# Fitting a nanobody to a DUF402 protein

How can one protein surface complement both oily and charged chemistry at close quarters? That was the problem posed by this site on a DUF402 domain-containing protein from Bacilli, where aromatic and aliphatic side chains lay among basic and acidic ones. Covering nonpolar groups is generally favorable, whereas taking water away from a charge is costly unless a partner replaces it.

The target sequence: MVTMKYGSRSDWKRILERRYIESFVEEKSFKGHLTLLQMLKVTEPLHVTYGNTSLCIVDDGYYWMQYFPEKGHYSVTTMLDSEGHIIQWYIDICLRVGYNPDKGPWLDDLILDIVVLPDGQLIELDVDEFMIAKSENLLSESEVELATHEFNRLIEEISQQRFSLLTETARHFEELKKKLTSS

The starting binder, a nanobody: DVQLVESGGGLVNPGGSLRLSCAASGRSSSSSDMGWFRQAPGKEREFVVAIDWNGVKIDAVSLEGRFTISRDNAKNTVYLQINSLRPEDTAVYYCASLTHFPDFDDSLDEDVDYWGQGTLVTVSS

Nothing was measured in a laboratory; every structure and outcome here was computed. Residues are numbered sequentially along each chain, not by an antibody scheme. Each round made substitutions in the best binder so far, which we will call the reference.

## Round 1: W53R and F104V

The model said that W53R with F104V greatly weakened the interface. In the reference, F104 on the binder's CDR3 loop nestled against a hydrophobic patch formed by target L46, V48, I57, W64, M79 and Y90. Binder W53, in CDR2, only grazed target D128.

The variant could not be placed reliably on the target. Valine may have been too short to cover the patch, but the two substitutions could not be judged separately. Neither was kept.

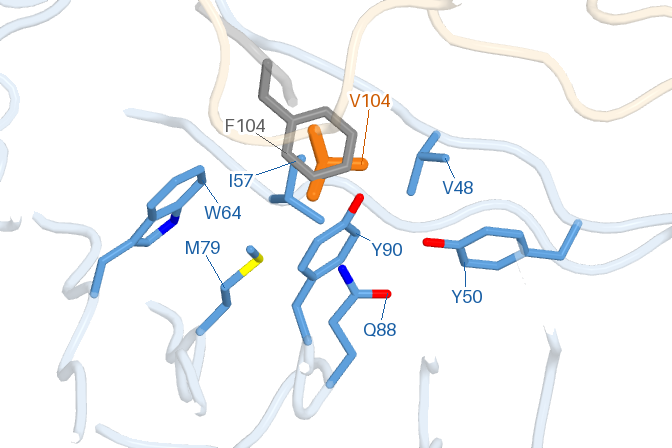
F104V near target V48, I57, W64, M79 and Y90, with the old side chain gray, the new one orange and target residues blue. Here and below, any dashes link polar atoms that lie close in one sampled model; the text counts only contacts that most of the models share.

## Round 2: V56T and F104L

On a quick computational pass, V56T with F104L seemed to hurt binding badly. Binder V56, in CDR2, had rested against target Y50, and threonine put a hydroxyl where a methyl had been. Leucine kept binder position 104 hydrophobic but gave up the broad, flat ring.

Either change could have spoiled nonpolar packing, though no dependable pose emerged to show how. The starting design remained the reference.

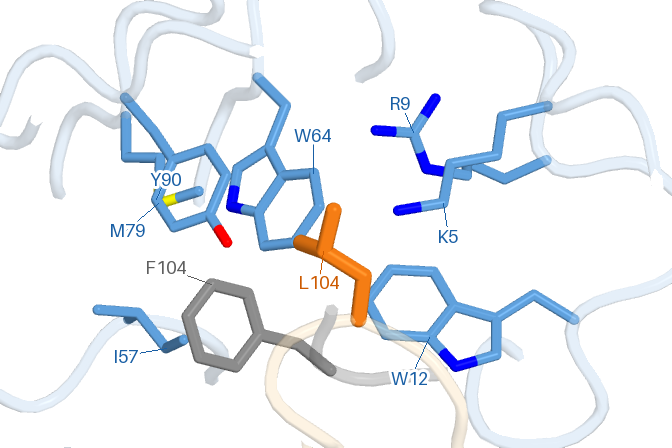
F104L with target W12, I57, W64, M79 and Y90.

## Round 3: D52N and F104N

For D52N with F104N, the prediction was a probable large impairment. Binder D52, in CDR2, had made no lasting contact, whereas F104 had touched the whole hydrophobic patch.

Suspicion therefore fell on F104N, since a small polar amide is a poor partner for such a surface. With the variant's placement uncertain, that remained an inference. Both substitutions were dropped.

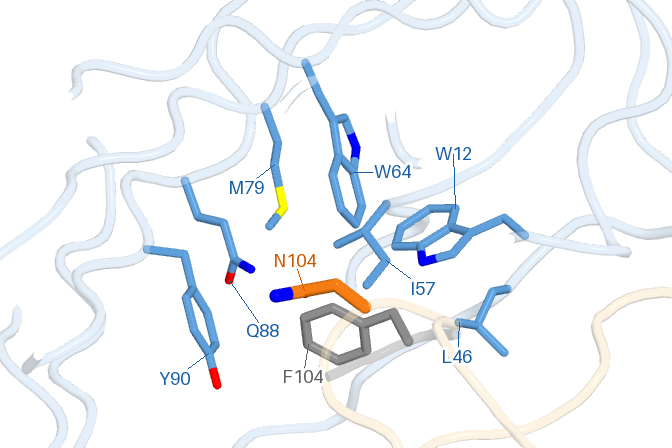
F104N with target L46, I57, W64, M79 and Y90.

## Round 4: S29L and D103W

Applied to this binder, S29L with D103W was predicted to be highly detrimental to binding. Binder S29, in CDR1, had brushed target E136, while D103, in CDR3, had formed a salt bridge with target K5.

Tryptophan cannot replace that charge pairing, and both substitutions added bulk beside charged target residues. These were plausible costs, but there was no trustworthy pose in which to check them. The reference stood.

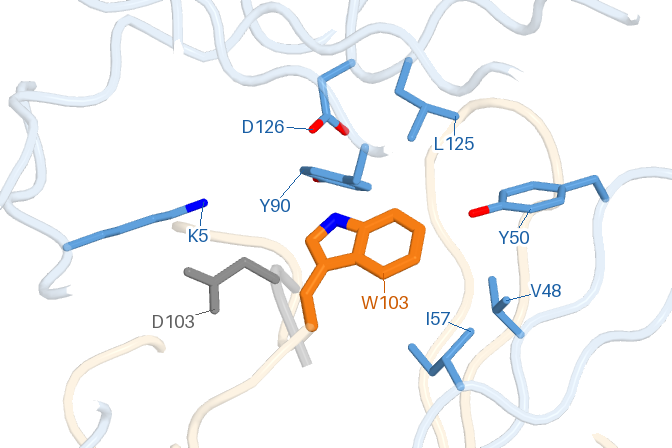
D103W with target K5, V48, Y50, Y90 and D126.

## Round 5: S32T and S107V

Grafting S32T and S107V onto the reference improved its predicted grip. Neither binder serine had held a steady contact. Afterwards T32, in CDR1, just reached target I132, and V107, in CDR3, still had no regular partner.

More happened elsewhere. Binder S29 gained a hydrogen bond to target E136, binder K57 settled against target T49, and the backbone of binder A60 bonded to target R14. Binder V61 let go of target P45 and H47. Both new residues branch near the backbone and may have altered the loops' preferred shapes, but their own contacts did not explain the gain. The pair was carried forward.

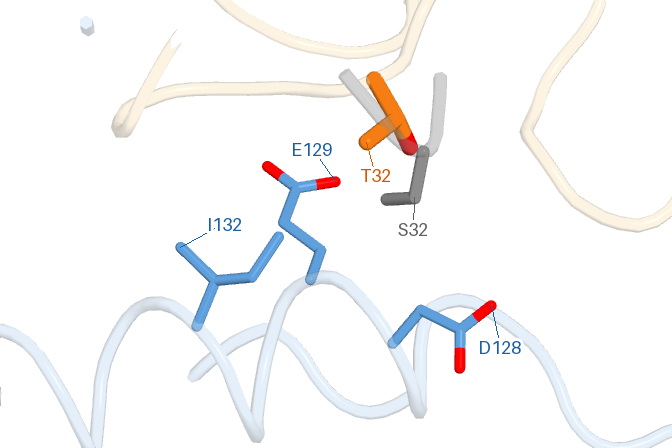
S32T with target D128, E129 and I132.

## Round 6: N54R

According to the model, N54R weakened the interface severely. Binder N54, in CDR2, had lain at the edge of target D128. Arginine might seem suited to this acidic neighborhood, yet it formed no salt bridge, only a hydrogen bond to the backbone of target E124.

Target E136 traded its hydrogen bond with binder S29 for a salt bridge with binder R27, and some packing was gained nearby. The contacts did not account for so large a loss. N54R was discarded.

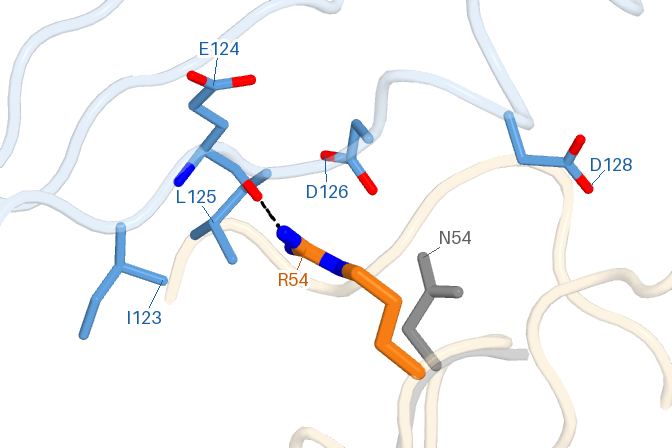
N54R with target E124, L125, D126 and D128.

## Round 7: V56I and V107N

At first look, V56I with V107N seemed about neutral for predicted binding. Binder I56 leaned on target Y50 just as valine had. Binder N107, unlike its predecessor, engaged the target, bonding to the backbone of D11 and K13 and lying against W12 and K13.

Meanwhile, binder S29 and S62 lost hydrogen bonds to target E136 and E44, respectively. Gains and losses may have cancelled, and the reference was unchanged.

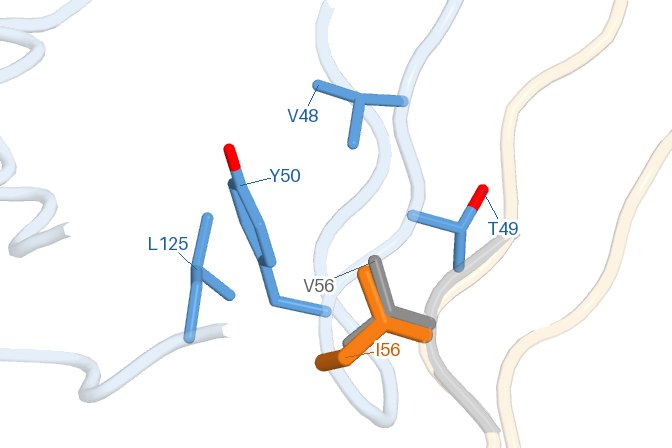
V56I with target V48, T49, Y50 and L125.

## Round 8: F101R, D103E and F104E

The computed verdict on F101R, D103E and F104E was a probable severe impairment. In the reference's CDR3, F101 had skimmed target D126 and E129, and F104 had covered the hydrophobic patch. Binder D103 had paired with target K5 while sitting close to the target's acidic D109, D113 and D126.

No convincing bound arrangement was found. A carboxylate facing the nonpolar patch was a likely liability, although three simultaneous changes left the blame unassigned. None was retained.

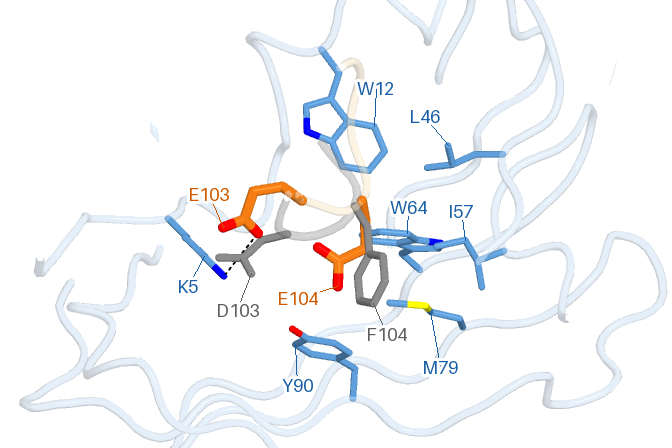
F104E and D103E with target K5, I57, W64, M79 and Y90.

## Round 9: W53S and T99R

In this binder, W53S with T99R was predicted to benefit binding. Where the bulky binder W53 had merely grazed target D128, serine made a hydrogen bond to it. In CDR3, T99 had lacked a steady partner, and its replacement lightly touched target M1 and E129.

Hydrogen bonds also appeared between the backbone of binder F101 and target E129, and between binder D103 and target Y90. A small hydrogen-bond donor and a nearby positive charge plausibly suited the target's acidic helix, though their shares were unknown. Both entered the reference.

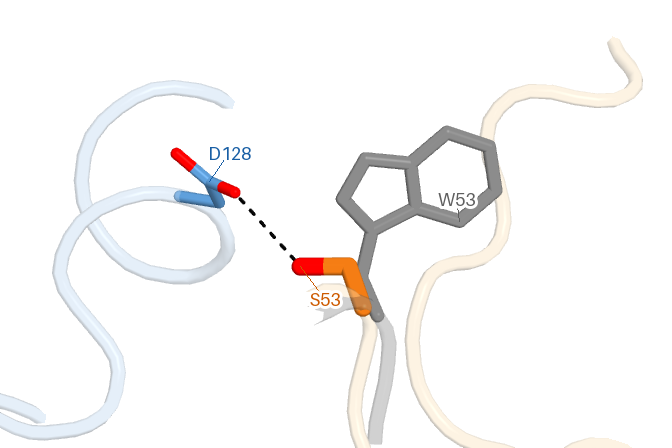
W53S with target D128.

## Round 10: F101M and F104R

Adding F101M and F104R to the reference loosened its modelled grip. Binder M101 lacked the backbone hydrogen bond that F101 had made to target E129. Binder R104 still lay against target W64, M79 and Y90, and even formed a salt bridge with target D92.

However, it no longer covered target V48 and I57, and it brought positive charge near target K5 and R9. The new bridge apparently could not repay the combined costs, and the pair was set aside.

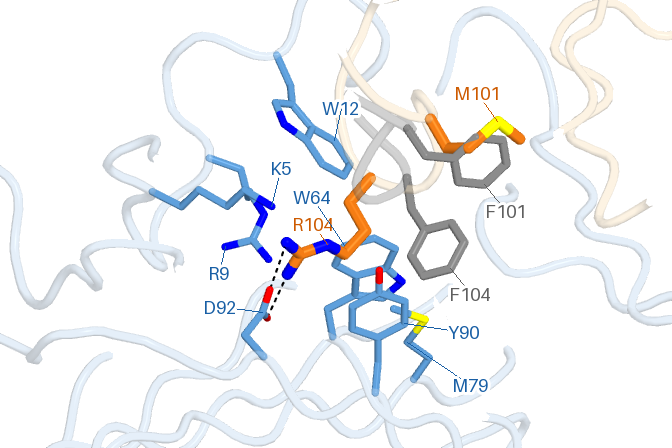
F104R and F101M with target K5, R9, W64, Y90 and D92.

## Round 11: D33S

The model indicated that D33S strengthened the interface. Binder D33, in CDR1, had held its negative charge close to target D126 and E129. Serine made no persistent contact at all.

Because this substitution came alone, the credit was its own, and relief of repulsion was the likely reason. A design can evidently improve without gaining a bond. S33 was carried forward.

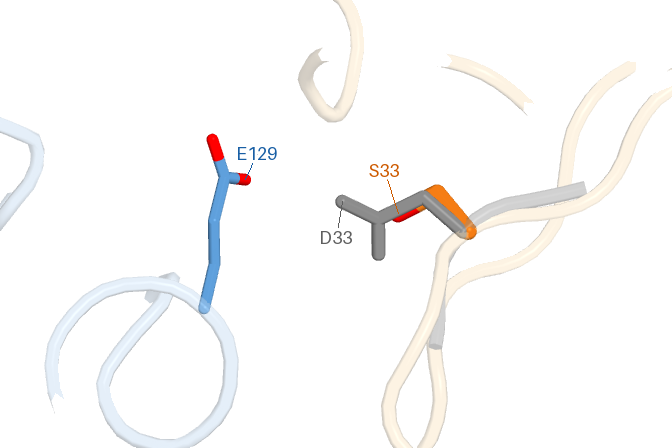
D33S with target E129.

## Round 12: I58L

A quick reading of the prediction suggested that I58L was roughly binding-neutral. At this CDR2 position, both isomers sat against target L46 and V48, although binder V56 lost touch with target L125 in the variant.

The surface seemed to accept either branching pattern in a hydrophobic side chain of this size. The reference kept I58.

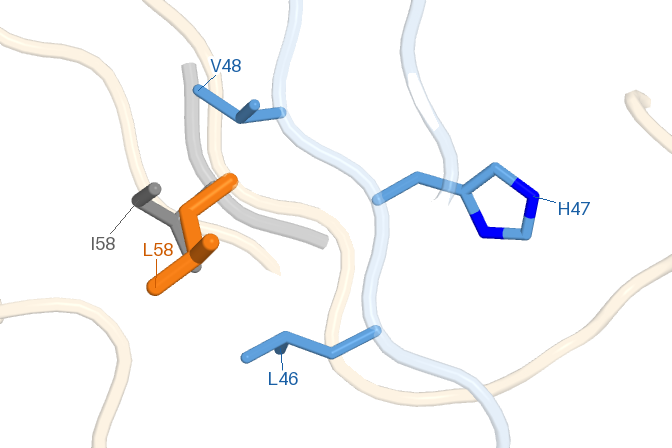
I58L with target L46, H47 and V48.

## Round 13: D103W and F104L

On this target, D103W with F104L was computed to be a probable impairment. Binder W103 spread across target V48, Y50, Y90 and L125 and hydrogen-bonded to target D126, but the salt bridge to target K5 was gone. Binder L104 reached only W64 and Y90 of the target's patch, leaving V48, I57 and M79.

Binder H100 also lost a hydrogen bond to target E129. The tryptophan's added packing seemingly fell short of replacing all this, and neither substitution was adopted.

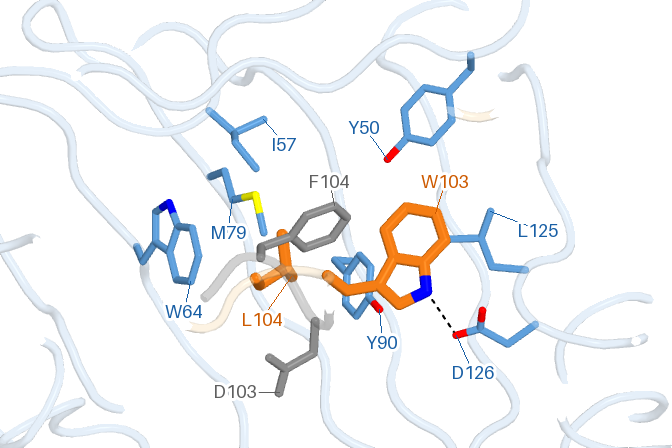
F104L and D103W with target Y50, W64, Y90, L125 and D126.

## Round 14: D59T and F101P

Applied together, D59T and F101P were predicted to be very harmful to binding. Binder D59, in CDR2, had paired backbone to backbone with target H47, and threonine lost that link. Binder P101 pressed against target I111, D126 and E129 but lacked the earlier backbone hydrogen bond to E129.

The whole binder shifted, gaining some contacts while breaking the bonds from its S53 to target D128 and from its A60 to target R14. Proline restricts the backbone and has no amide hydrogen to donate, so it may have driven the shift, though D59T could also have contributed. Both were rejected.

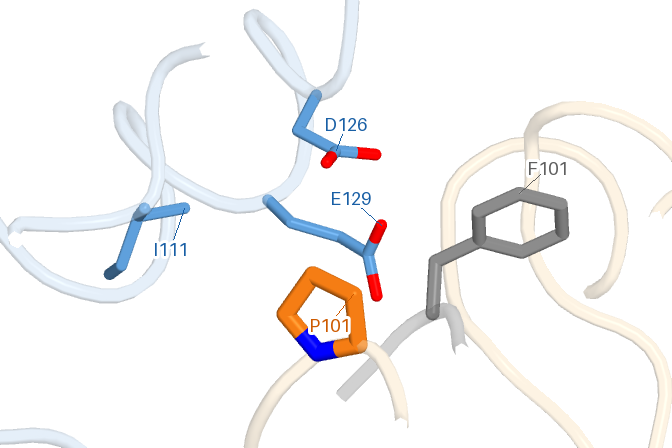
F101P with target I111, D126 and E129.

## Round 15: S31D, I58V and D106Y

Grafting S31D, I58V and D106Y onto the reference sharply loosened its predicted grip. In CDR1, S31 had rested on target I132, whereas aspartate placed a like charge near target D128. The shorter binder V58 scarcely reached target L46 and V48. In CDR3, Y106 lay against target W12, but the salt bridge from binder D106 to target R14 had vanished.

Each substitution thus carried a plausible cost: repulsion, thinner packing or a lost ion pair. The reference stayed as it was.

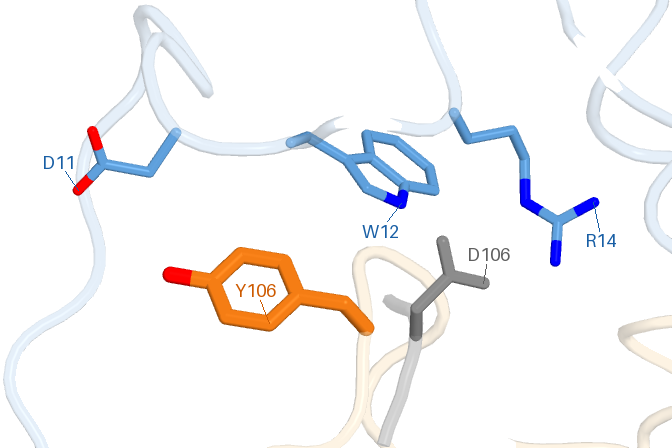
D106Y with target D11, W12 and R14.

## Round 16: D105I and D106I

The model reported a much weaker interface for D105I with D106I. Binder D105 had hydrogen-bonded to target W12, and binder D106 had paired with target R14. Both isoleucines touched W12, and I105 also bonded to it through the backbone and reached target R9 and W64.

As in round 15, the salt bridge to R14 disappeared, suggesting that nonpolar contact was a poor exchange for charge pairing at this target loop. Neither substitution was kept.

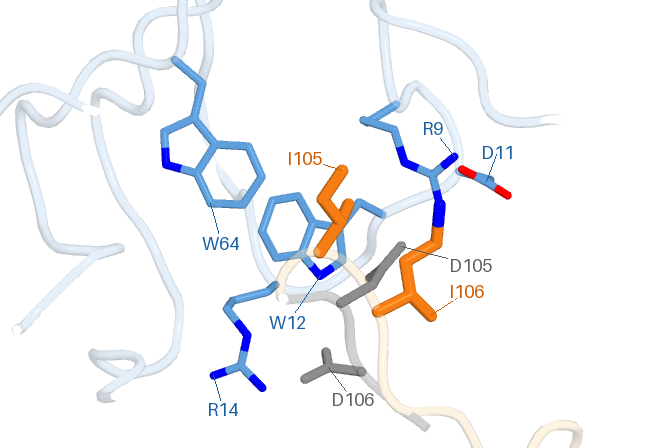
D105I and D106I with target R9, W12, R14 and W64.

## Round 17: I58L, F104M and D105S

On a computational pass, I58L, F104M and D105S together seemed to help binding. Binder L58 preserved the packing against target L46 and V48. Binder M104 covered target V48, I57, M79 and Y90, giving up only W64, so its flexible nonpolar chain appeared to follow the patch better than leucine had in round 13. Binder S105 stayed against target W12 without the former hydrogen bond.

I58L alone had been neutral, which pointed toward the other two substitutions or the combination, but the contacts offered no clear cause. All three were kept.

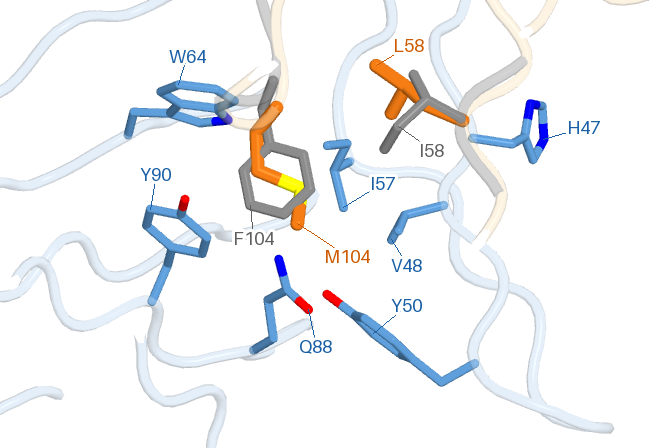
F104M and I58L with target V48, I57, W64 and Y90.

## What this target asked of a binder

The design from round 17 was the best overall, and its predicted binding was far better than that of the start. It carried S32T, D33S, W53S, I58L, T99R, F104M, D105S and S107V, and its interface was modelled with confidence.

The final sequence: DVQLVESGGGLVNPGGSLRLSCAASGRSSSSTSMGWFRQAPGKEREFVVAIDSNGVKLDAVSLEGRFTISRDNAKNTVYLQINSLRPEDTAVYYCASLRHFPDMSDVLDEDVDYWGQGTLVTVSS

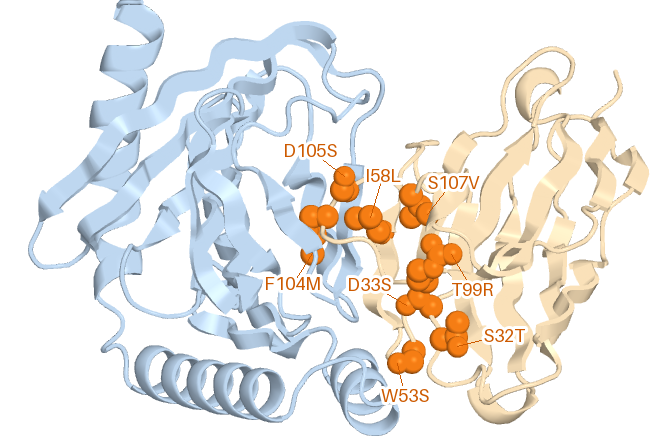
The final complex, with the target pale blue, the binder pale orange and side chains that differ from the start as orange spheres.

The predictions favored a large nonpolar side chain, phenylalanine or methionine, at binder position 104, spanning target V48, I57, M79 and Y90. On either side, they favored aspartates at binder positions 103 and 106, paired with target K5 and R14. Every variant that departed from this arrangement fared worse, although each carried more than one substitution.

Along the target's strand, the preferred designs had valine at binder position 56, with isoleucine apparently tolerated, and isoleucine or leucine at 58. Backbone hydrogen bonds joined binder K57 and D59 to target T49 and H47. Facing the target's acidic D126, D128 and E129, the predictions favored a neutral serine at binder position 33 and, as a pair, serine at 53 with arginine at 99.

They argued against short or charged side chains at binder position 104, acidic CDR1 residues beside the target's acidic helix, arginine at 54, and changes that disturbed the backbone pairing. Overall, they favored a binder that kept the hydrophobic patch covered and matched the charges around it.